User: Which surface of the target does this nanobody cover? The target is an AlpA family phage regulatory protein from Pseudomonadota, possibly one domain of it.

Target sequence: MEESTYFPTGPKPAPIKPRSNPAGTLPETGYVRQSHLIPAILPFSGTTLWRKVKDGTFPAPVKLSPRVTAWPVDAIREYLADPESYGTTRAGTED

Starting nanobody: EVQLVESGGGVVQPGGSLRLSCAASGFTSRYAISYWYRQAAGIERELIASIIGRDVTYYVDSVKGRFTISRDNSENTMYLQMNSLRAEDTGLYYCAKLVPDPSKPGEKPPVFIPVWGQGTLVTVSS

This is the structural model for those sequences.
Amino acid sequence: MEESTYFPTGPKPAPIKPRSNPAGTLPETGYVRQSHLIPAILPFSGTTLWRKVKDGTFPAPVKLSPRVTAWPVDAIREYLADPESYGTTRAGTED
Amino acid sequence: EVQLVESGGGVVQPGGSLRLSCAASGFTSRYAISYWYRQAAGIERELIASIIGRDVTYYVDSVKGRFTISRDNSENTMYLQMNSLRAEDTGLYYCAKLVPDPSKPGEKPPVFIPVWGQGTLVTVSS
Repeated sequence: MEESTYFPTGPKPAPIKPRSNPAGTLPETGYVRQSHLIPAILPFSGTTLWRKVKDGTFPAPVKLSPRVTAWPVDAIREYLADPESYGTTRAGTED
Repeated sequence: EVQLVESGGGVVQPGGSLRLSCAASGFTSRYAISYWYRQAAGIERELIASIIGRDVTYYVDSVKGRFTISRDNSENTMYLQMNSLRAEDTGLYYCAKLVPDPSKPGEKPPVFIPVWGQGTLVTVSS
């Protein structure tokens, strides 16, 4: 199991997927659901995620159908670029 | 290019404490999402803690209450305070960050890729 390697000395550098990393993979376009985002990409519990959506400190999702709530990938990428400023619409309005 | 350097590892007795640092060189957002992973001998590397922004954090159950991730607002440095250390905490500790992909510099919003440090060894032995 300790295969993947490019550390000359460590038994395994990144265990799961070669392009994958501890943070997971965010697609280039489209939408992601909560299960893609937490905990692999974002350190939020479900409670924290929804509190931040309610507070305006995380992008609001869209409903793709009555039971499918998702975030545009571009919104997530914008959040990741500056989580402290881009998540607040009151204090830092924009970049 | 962004590089990460961990420091603060060492040998400590059970019940002891260590504070790891992860310093970024090159440009990166000081609030970028960042991670601590650890790898014990013969085991897959595991996520143990993460932080985005100033104070939004996640911990796996095995370290919750004993480890605290934090960062310095004025420096591009992240920390892992490890208290009540146990033999099972022995391993190589890595930090990682998501940074803008330098091969796609015009993208708006940016595309992110992971950058890894080389690790710092923590040994908890009696």

Advisor: It mainly covers two neighboring patches of the target: a largely nonpolar loop from P39 to F44, and a helical stretch from D74 to E84 that mixes charged and hydrophobic side chains. All structures and outcomes here are computed predictions, with no binding measurements behind them. Numbering runs sequentially along each chain and follows no antibody scheme.

User: What does P109E do in the binder's CDR3?

Advisor: This design ranks lower than the start. P109 rests against the target's D74, R77 and E78 and makes a backbone hydrogen bond to R77. With glutamate there, the binder cannot be placed reliably. A negative charge beside two acidic residues is a plausible cause, as is the loss of proline's rigidity. The start remains the working design.

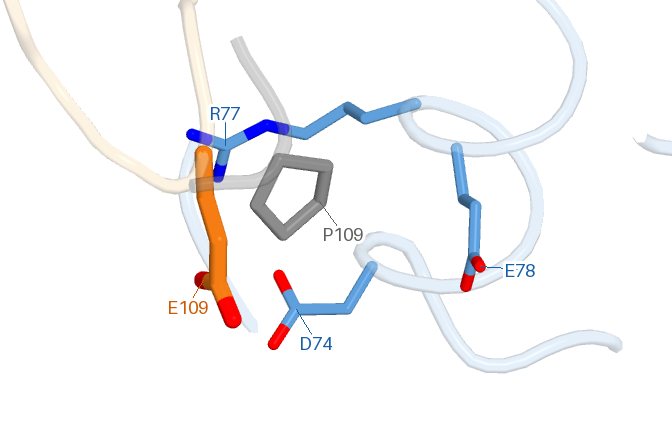
P109E is overlaid on the earlier pose, with the old side chain gray, the new one orange, and target residues D74, R77 and E78 blue. These views use one predicted model apiece and draw its polar contacts as dashes; the discussion ignores those that don't recur across predictions.

User: What about I33V in CDR1?

Advisor: It is predicted to strengthen binding greatly. I33 lies against the target's L42, whereas valine, one carbon smaller, only grazes the target's I41, P43 and L80, and the pose shifts. The smaller side chain may let the surrounding surfaces fit together better. I33V enters the working design.

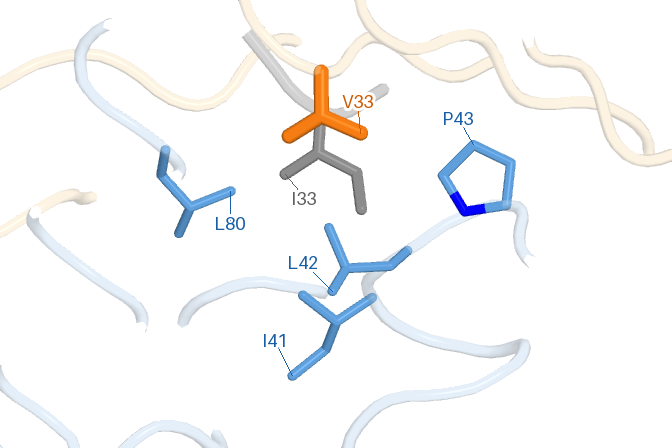
I33V is shown with target residues I41, L42, P43 and L80.

User: How does Y31L+V33S+E107W compare with that?

Advisor: It ranks far lower. In the working design, CDR1's Y31 leans on the target's E84, V33 borders nonpolar target residues, and CDR3's E107 forms a salt bridge with the target's R77. The edits remove an aromatic ring at 31, make 33 polar and erase the charge at 107. No dependable pose results, and the blame cannot be divided.

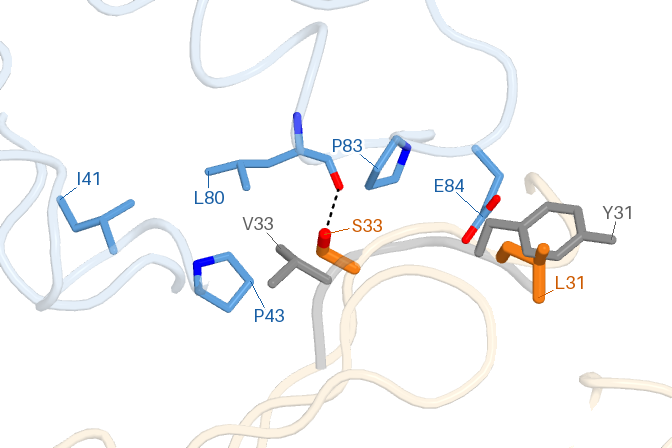
V33S and Y31L appear with target residues I41, P43, L80, P83 and E84.

User: And P114G in CDR3?

Advisor: The ranking is about the same. P114 touches the target's N21, while glycine has no lasting contact. The pose moves, and the binder loses E107's salt bridge, Y31's contact with target E84 and F112's with target A81. Those contacts seem dispensable, at least in this pose. The working design keeps P114.

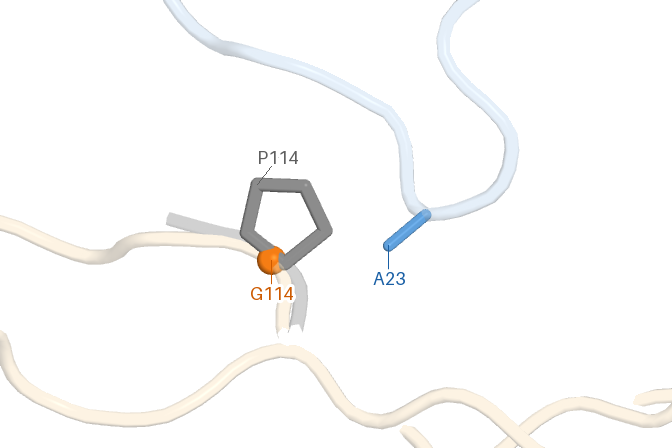
P114G is shown near target A23, with the old binder overlaid on the new pose.

User: What happens with P110D, in the same loop?

Advisor: This edit is expected to hurt badly. P110 makes a backbone hydrogen bond to the target's R77 and sits against its A81, but the aspartate design has no credible placement. Proline probably shapes the loop for that bond, and a carboxylate is a poor partner for alanine's methyl group.

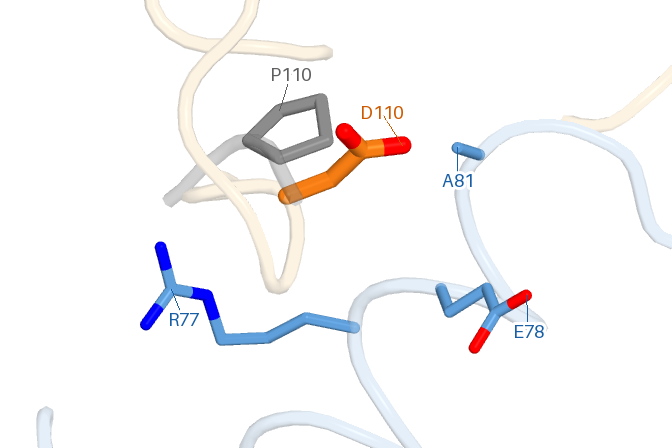
P110D is overlaid on the earlier pose beside target R77, E78 and A81.

User: How does I52F+P109N+P114H fare?

Advisor: It is computed to be strongly unfavorable. CDR2's I52 nestles among the target's P43, F44, Y79 and P83, while the two prolines meet the target around R77 and at N21. After the edits, the pose is uncertain. Phenylalanine may crowd its site and losing the prolines may loosen CDR3, but neither effect is isolated.

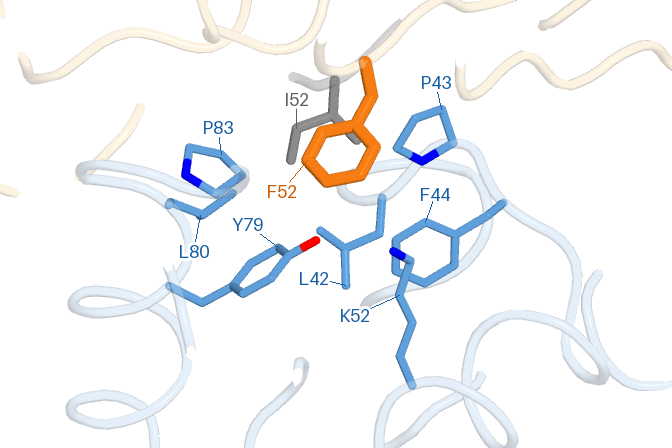
I52F is shown among target residues including P43, F44, Y79 and P83.

User: What about Y31F+S50R+E107D?

Advisor: This design ranks far below the working design. Beforehand, Y31 contacts target E84, CDR2's S50 brushes target P43, and E107 pairs with target R77. Afterward, no reliable complex emerges. A long, charged arginine might not fit where serine does, though the missing hydroxyl at 31 or the shorter acid at 107 could also matter.

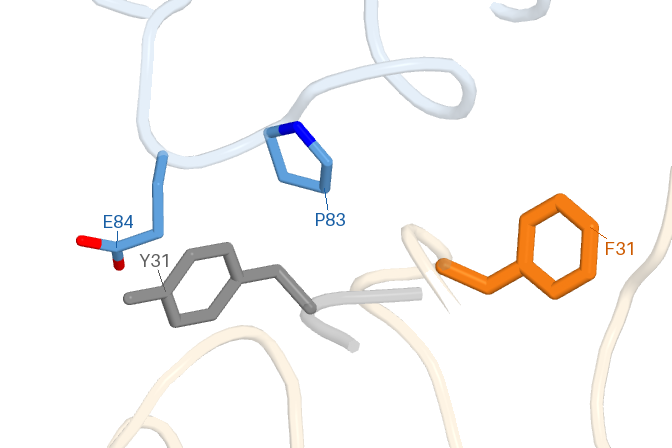
Y31F is overlaid on the earlier pose near target P83 and E84.

User: What does F112E do in CDR3?

Advisor: It is predicted to weaken binding sharply. The F112 ring covers the target's R77, L80 and A81, and with glutamate the binder finds no convincing position. An acid could in principle pair with that arginine, but this spot appears to need nonpolar packing more.

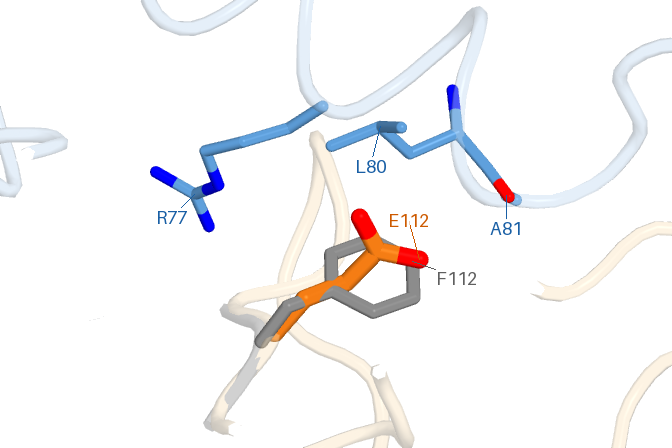
F112E is overlaid on the earlier pose with target R77, L80 and A81.

User: And F112W at the same position?

Advisor: Tryptophan ranks lower than phenylalanine, though the drop is smaller than with glutamate. It keeps all three contacts and adds a hydrogen bond to the backbone of target R77, so the contacts do not explain the loss. The larger ring may fit less comfortably. F112 stays.

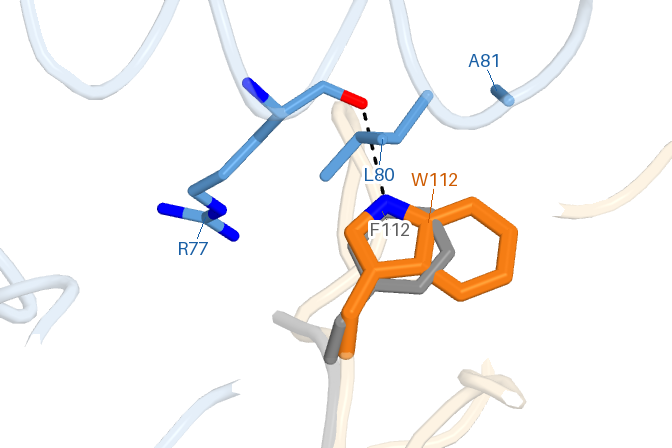
F112W is shown against target R77, L80 and A81.

User: How about I52L+P110K+P114G?

Advisor: The combination is expected to hurt a great deal. It alters the branching of I52 in its hydrophobic site and removes the prolines that touch target A81 and N21, leaving no trustworthy pose. P114G alone changes little, so suspicion falls on the other two edits. A cost from P110K would fit the P110D result, but this design cannot establish it.

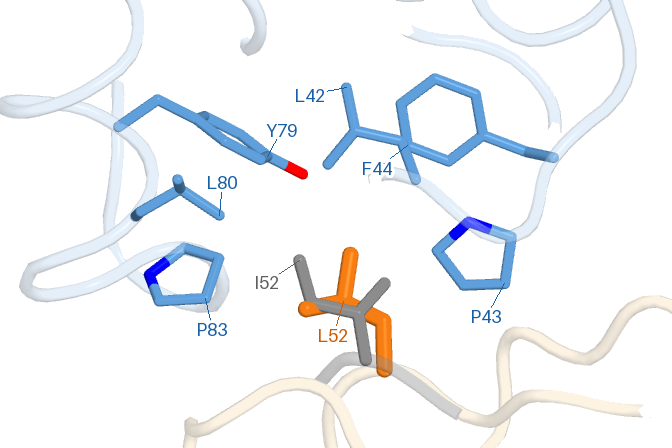
I52L appears among target residues including P43, F44, Y79 and P83.

User: What comes of Y35W+T57W+P114K?

Advisor: It ranks much lower. CDR1's Y35 contacts the target's P22 and I41 and hydrogen bonds to the I41 backbone, CDR2's T57 skims target P43, and P114 meets target N21. The edited binder has no well-defined placement. Two bulky tryptophans may crowd the target's loop, and Y35's hydroxyl is gone, but the individual effects are unknown.

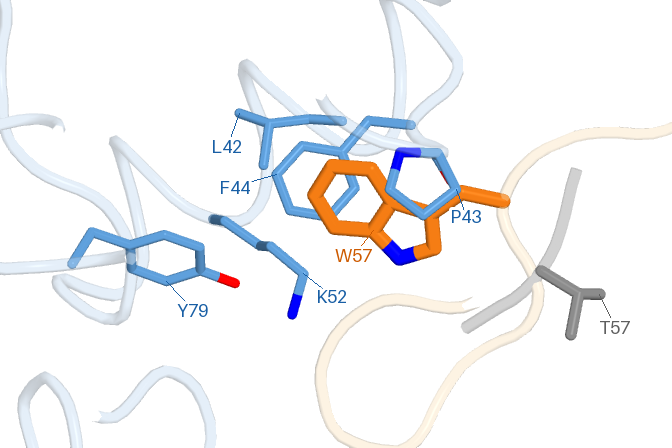
T57W is overlaid on the earlier pose near target residues including L42, P43 and F44.

User: What does P109E do now that I33V is present?

Advisor: Here it is computed to be highly unfavorable. Proline's contacts with target D74, R77 and E78 again give way to an unresolved pose, consistent with charge repulsion or a looser loop. The drop may be larger because this working design has more to lose.

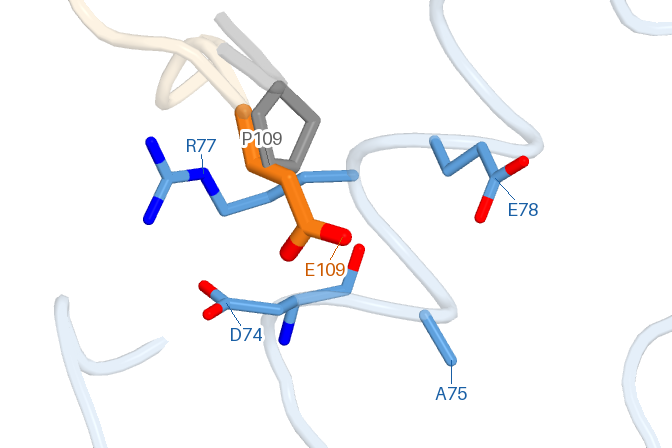
P109E is overlaid on the earlier pose beside target D74, A75, R77 and E78.

User: And V56T in CDR2?

Advisor: This edit is expected to help. Threonine has nearly valine's shape, with a hydroxyl replacing one methyl, and both residues lie against the target's P43 and F44. The pose shifts, but these unchanged contacts do not account for the gain. The working design now carries I33V+V56T.

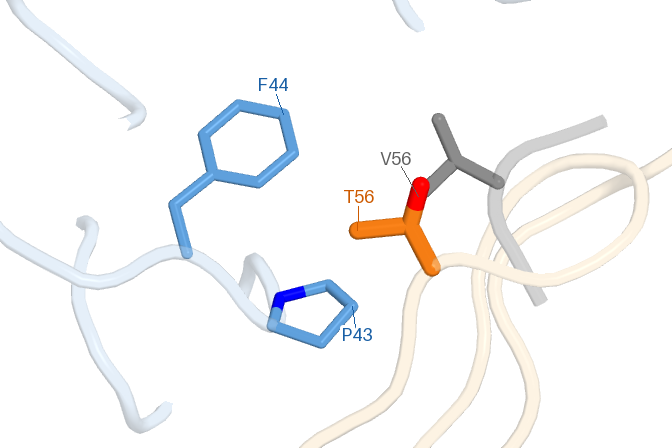
V56T is shown with target P43 and F44.

User: What does I52M do on that background?

Advisor: It is predicted to weaken binding. In this pose I52 touches the target's P43, Y79 and P83, and methionine reaches F44 as well. The added contact brings no net benefit, perhaps because a flexible side chain is more costly to hold in place. The working design is unchanged.

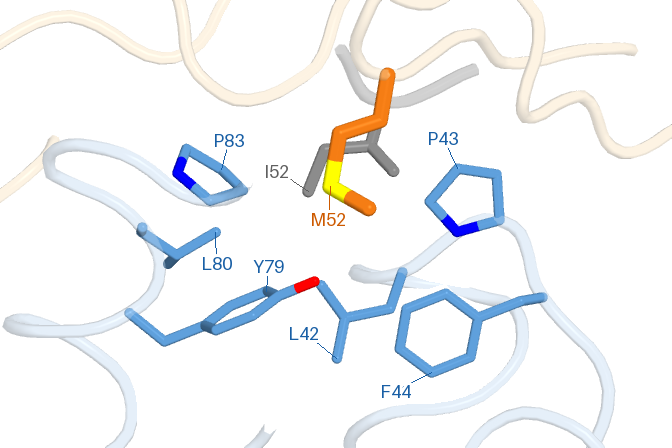
I52M is shown among target residues including P43, F44, Y79 and P83.

User: How about I113R in CDR3?

Advisor: It ranks about level with the working design. Neither side chain holds a contact with the target, which may be why the charge is tolerated. Elsewhere the binder's L98 gains contacts with target A23 and L80, without evident benefit. The edit is not carried forward.

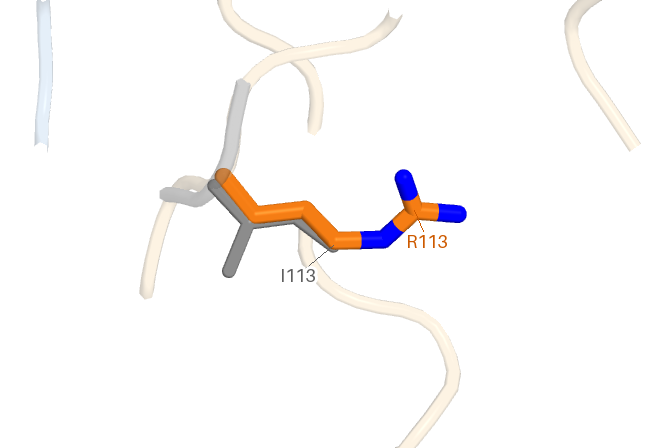
I113R is shown with no target residue near enough to draw.

User: What about Y31A+I52M+P114T?

Advisor: This design ranks higher. Alanine gives up Y31's contact with target E84, M52 adds target F44 to its neighbors, and T114 lightly touches target G24 and T25, whereas P114 has no stable partner in the working design. As the pose shifts, the binder's A32 and L98 both settle against target L80, and F112 leaves target A81.

Since I52M alone ranks lower, the gain presumably depends on one or both of the other edits, perhaps through the new fit around target L80. All three join the working design.

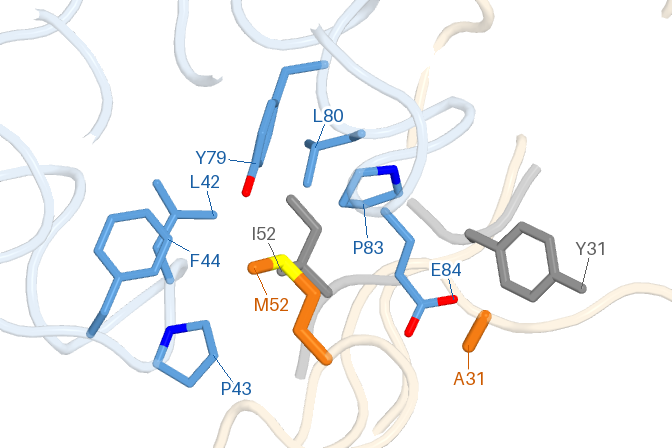
I52M and Y31A appear with target residues including F44, Y79, L80 and E84.

User: And F112L on top of those?

Advisor: It is computed to be unfavorable. Leucine touches target R77 and L80 just as phenylalanine does, but the pose moves. The binder loses L98's contact with target L80, along with P109's backbone hydrogen bond to target R77 and V111's contact with that same arginine. The flat ring may help position the surrounding loop, and the working design keeps it.

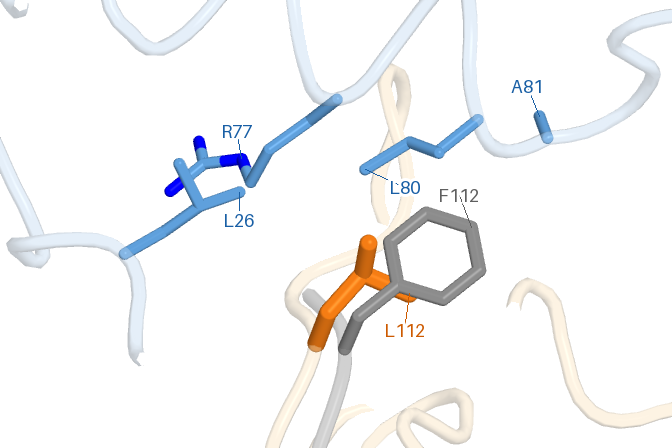
F112L is shown with target L26, R77, L80 and A81.

User: Which design ranks highest overall, and what does this target want from a binder?

Advisor: The best is Y31A+I33V+I52M+V56T+P114T. It ranks far above the start, and its interface is predicted with moderate confidence.

Its sequence: EVQLVESGGGVVQPGGSLRLSCAASGFTSRAAVSYWYRQAAGIERELIASIMGRDTTYYVDSVKGRFTISRDNSENTMYLQMNSLRAEDTGLYYCAKLVPDPSKPGEKPPVFITVWGQGTLVTVSS

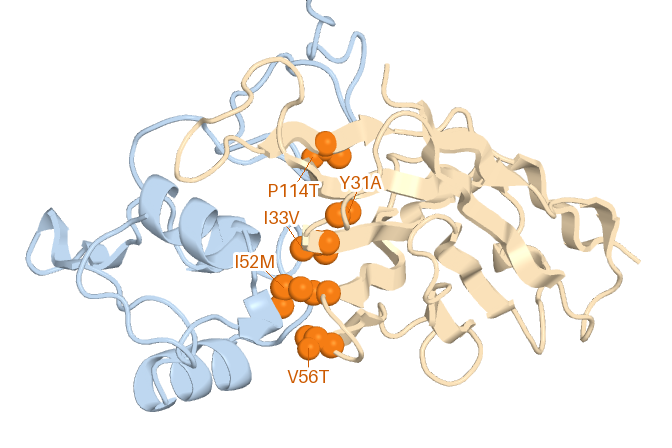
The whole final complex shows the target in pale blue and the binder in pale orange, with side chains that differ from the start as orange spheres.

Against the target's helical stretch, the predictions favor a CDR3 with prolines at 109 and 110, both making backbone hydrogen bonds to target R77, and phenylalanine at 112 covering target R77 and L80. They disfavor acidic side chains at all three positions, and both tryptophan and leucine at 112.

Along the target's nonpolar loop, they favor a small hydrophobic valine at binder position 33 and threonine at 56. The best design also keeps Y35 bonded to the backbone of target I41 and Y58 against target P39 and P43, while K104 pairs with target E28 elsewhere, though none of these is tested alone. Binder position 52 bridges the loop and helix with an aliphatic side chain, and methionine appears in a higher-ranking design only alongside Y31A+P114T.

There is some freedom at binder positions 113 and 114. Bulky replacements at 35, 50, 52 and 57 look best avoided, with the caution that those predictions all come from combined edits.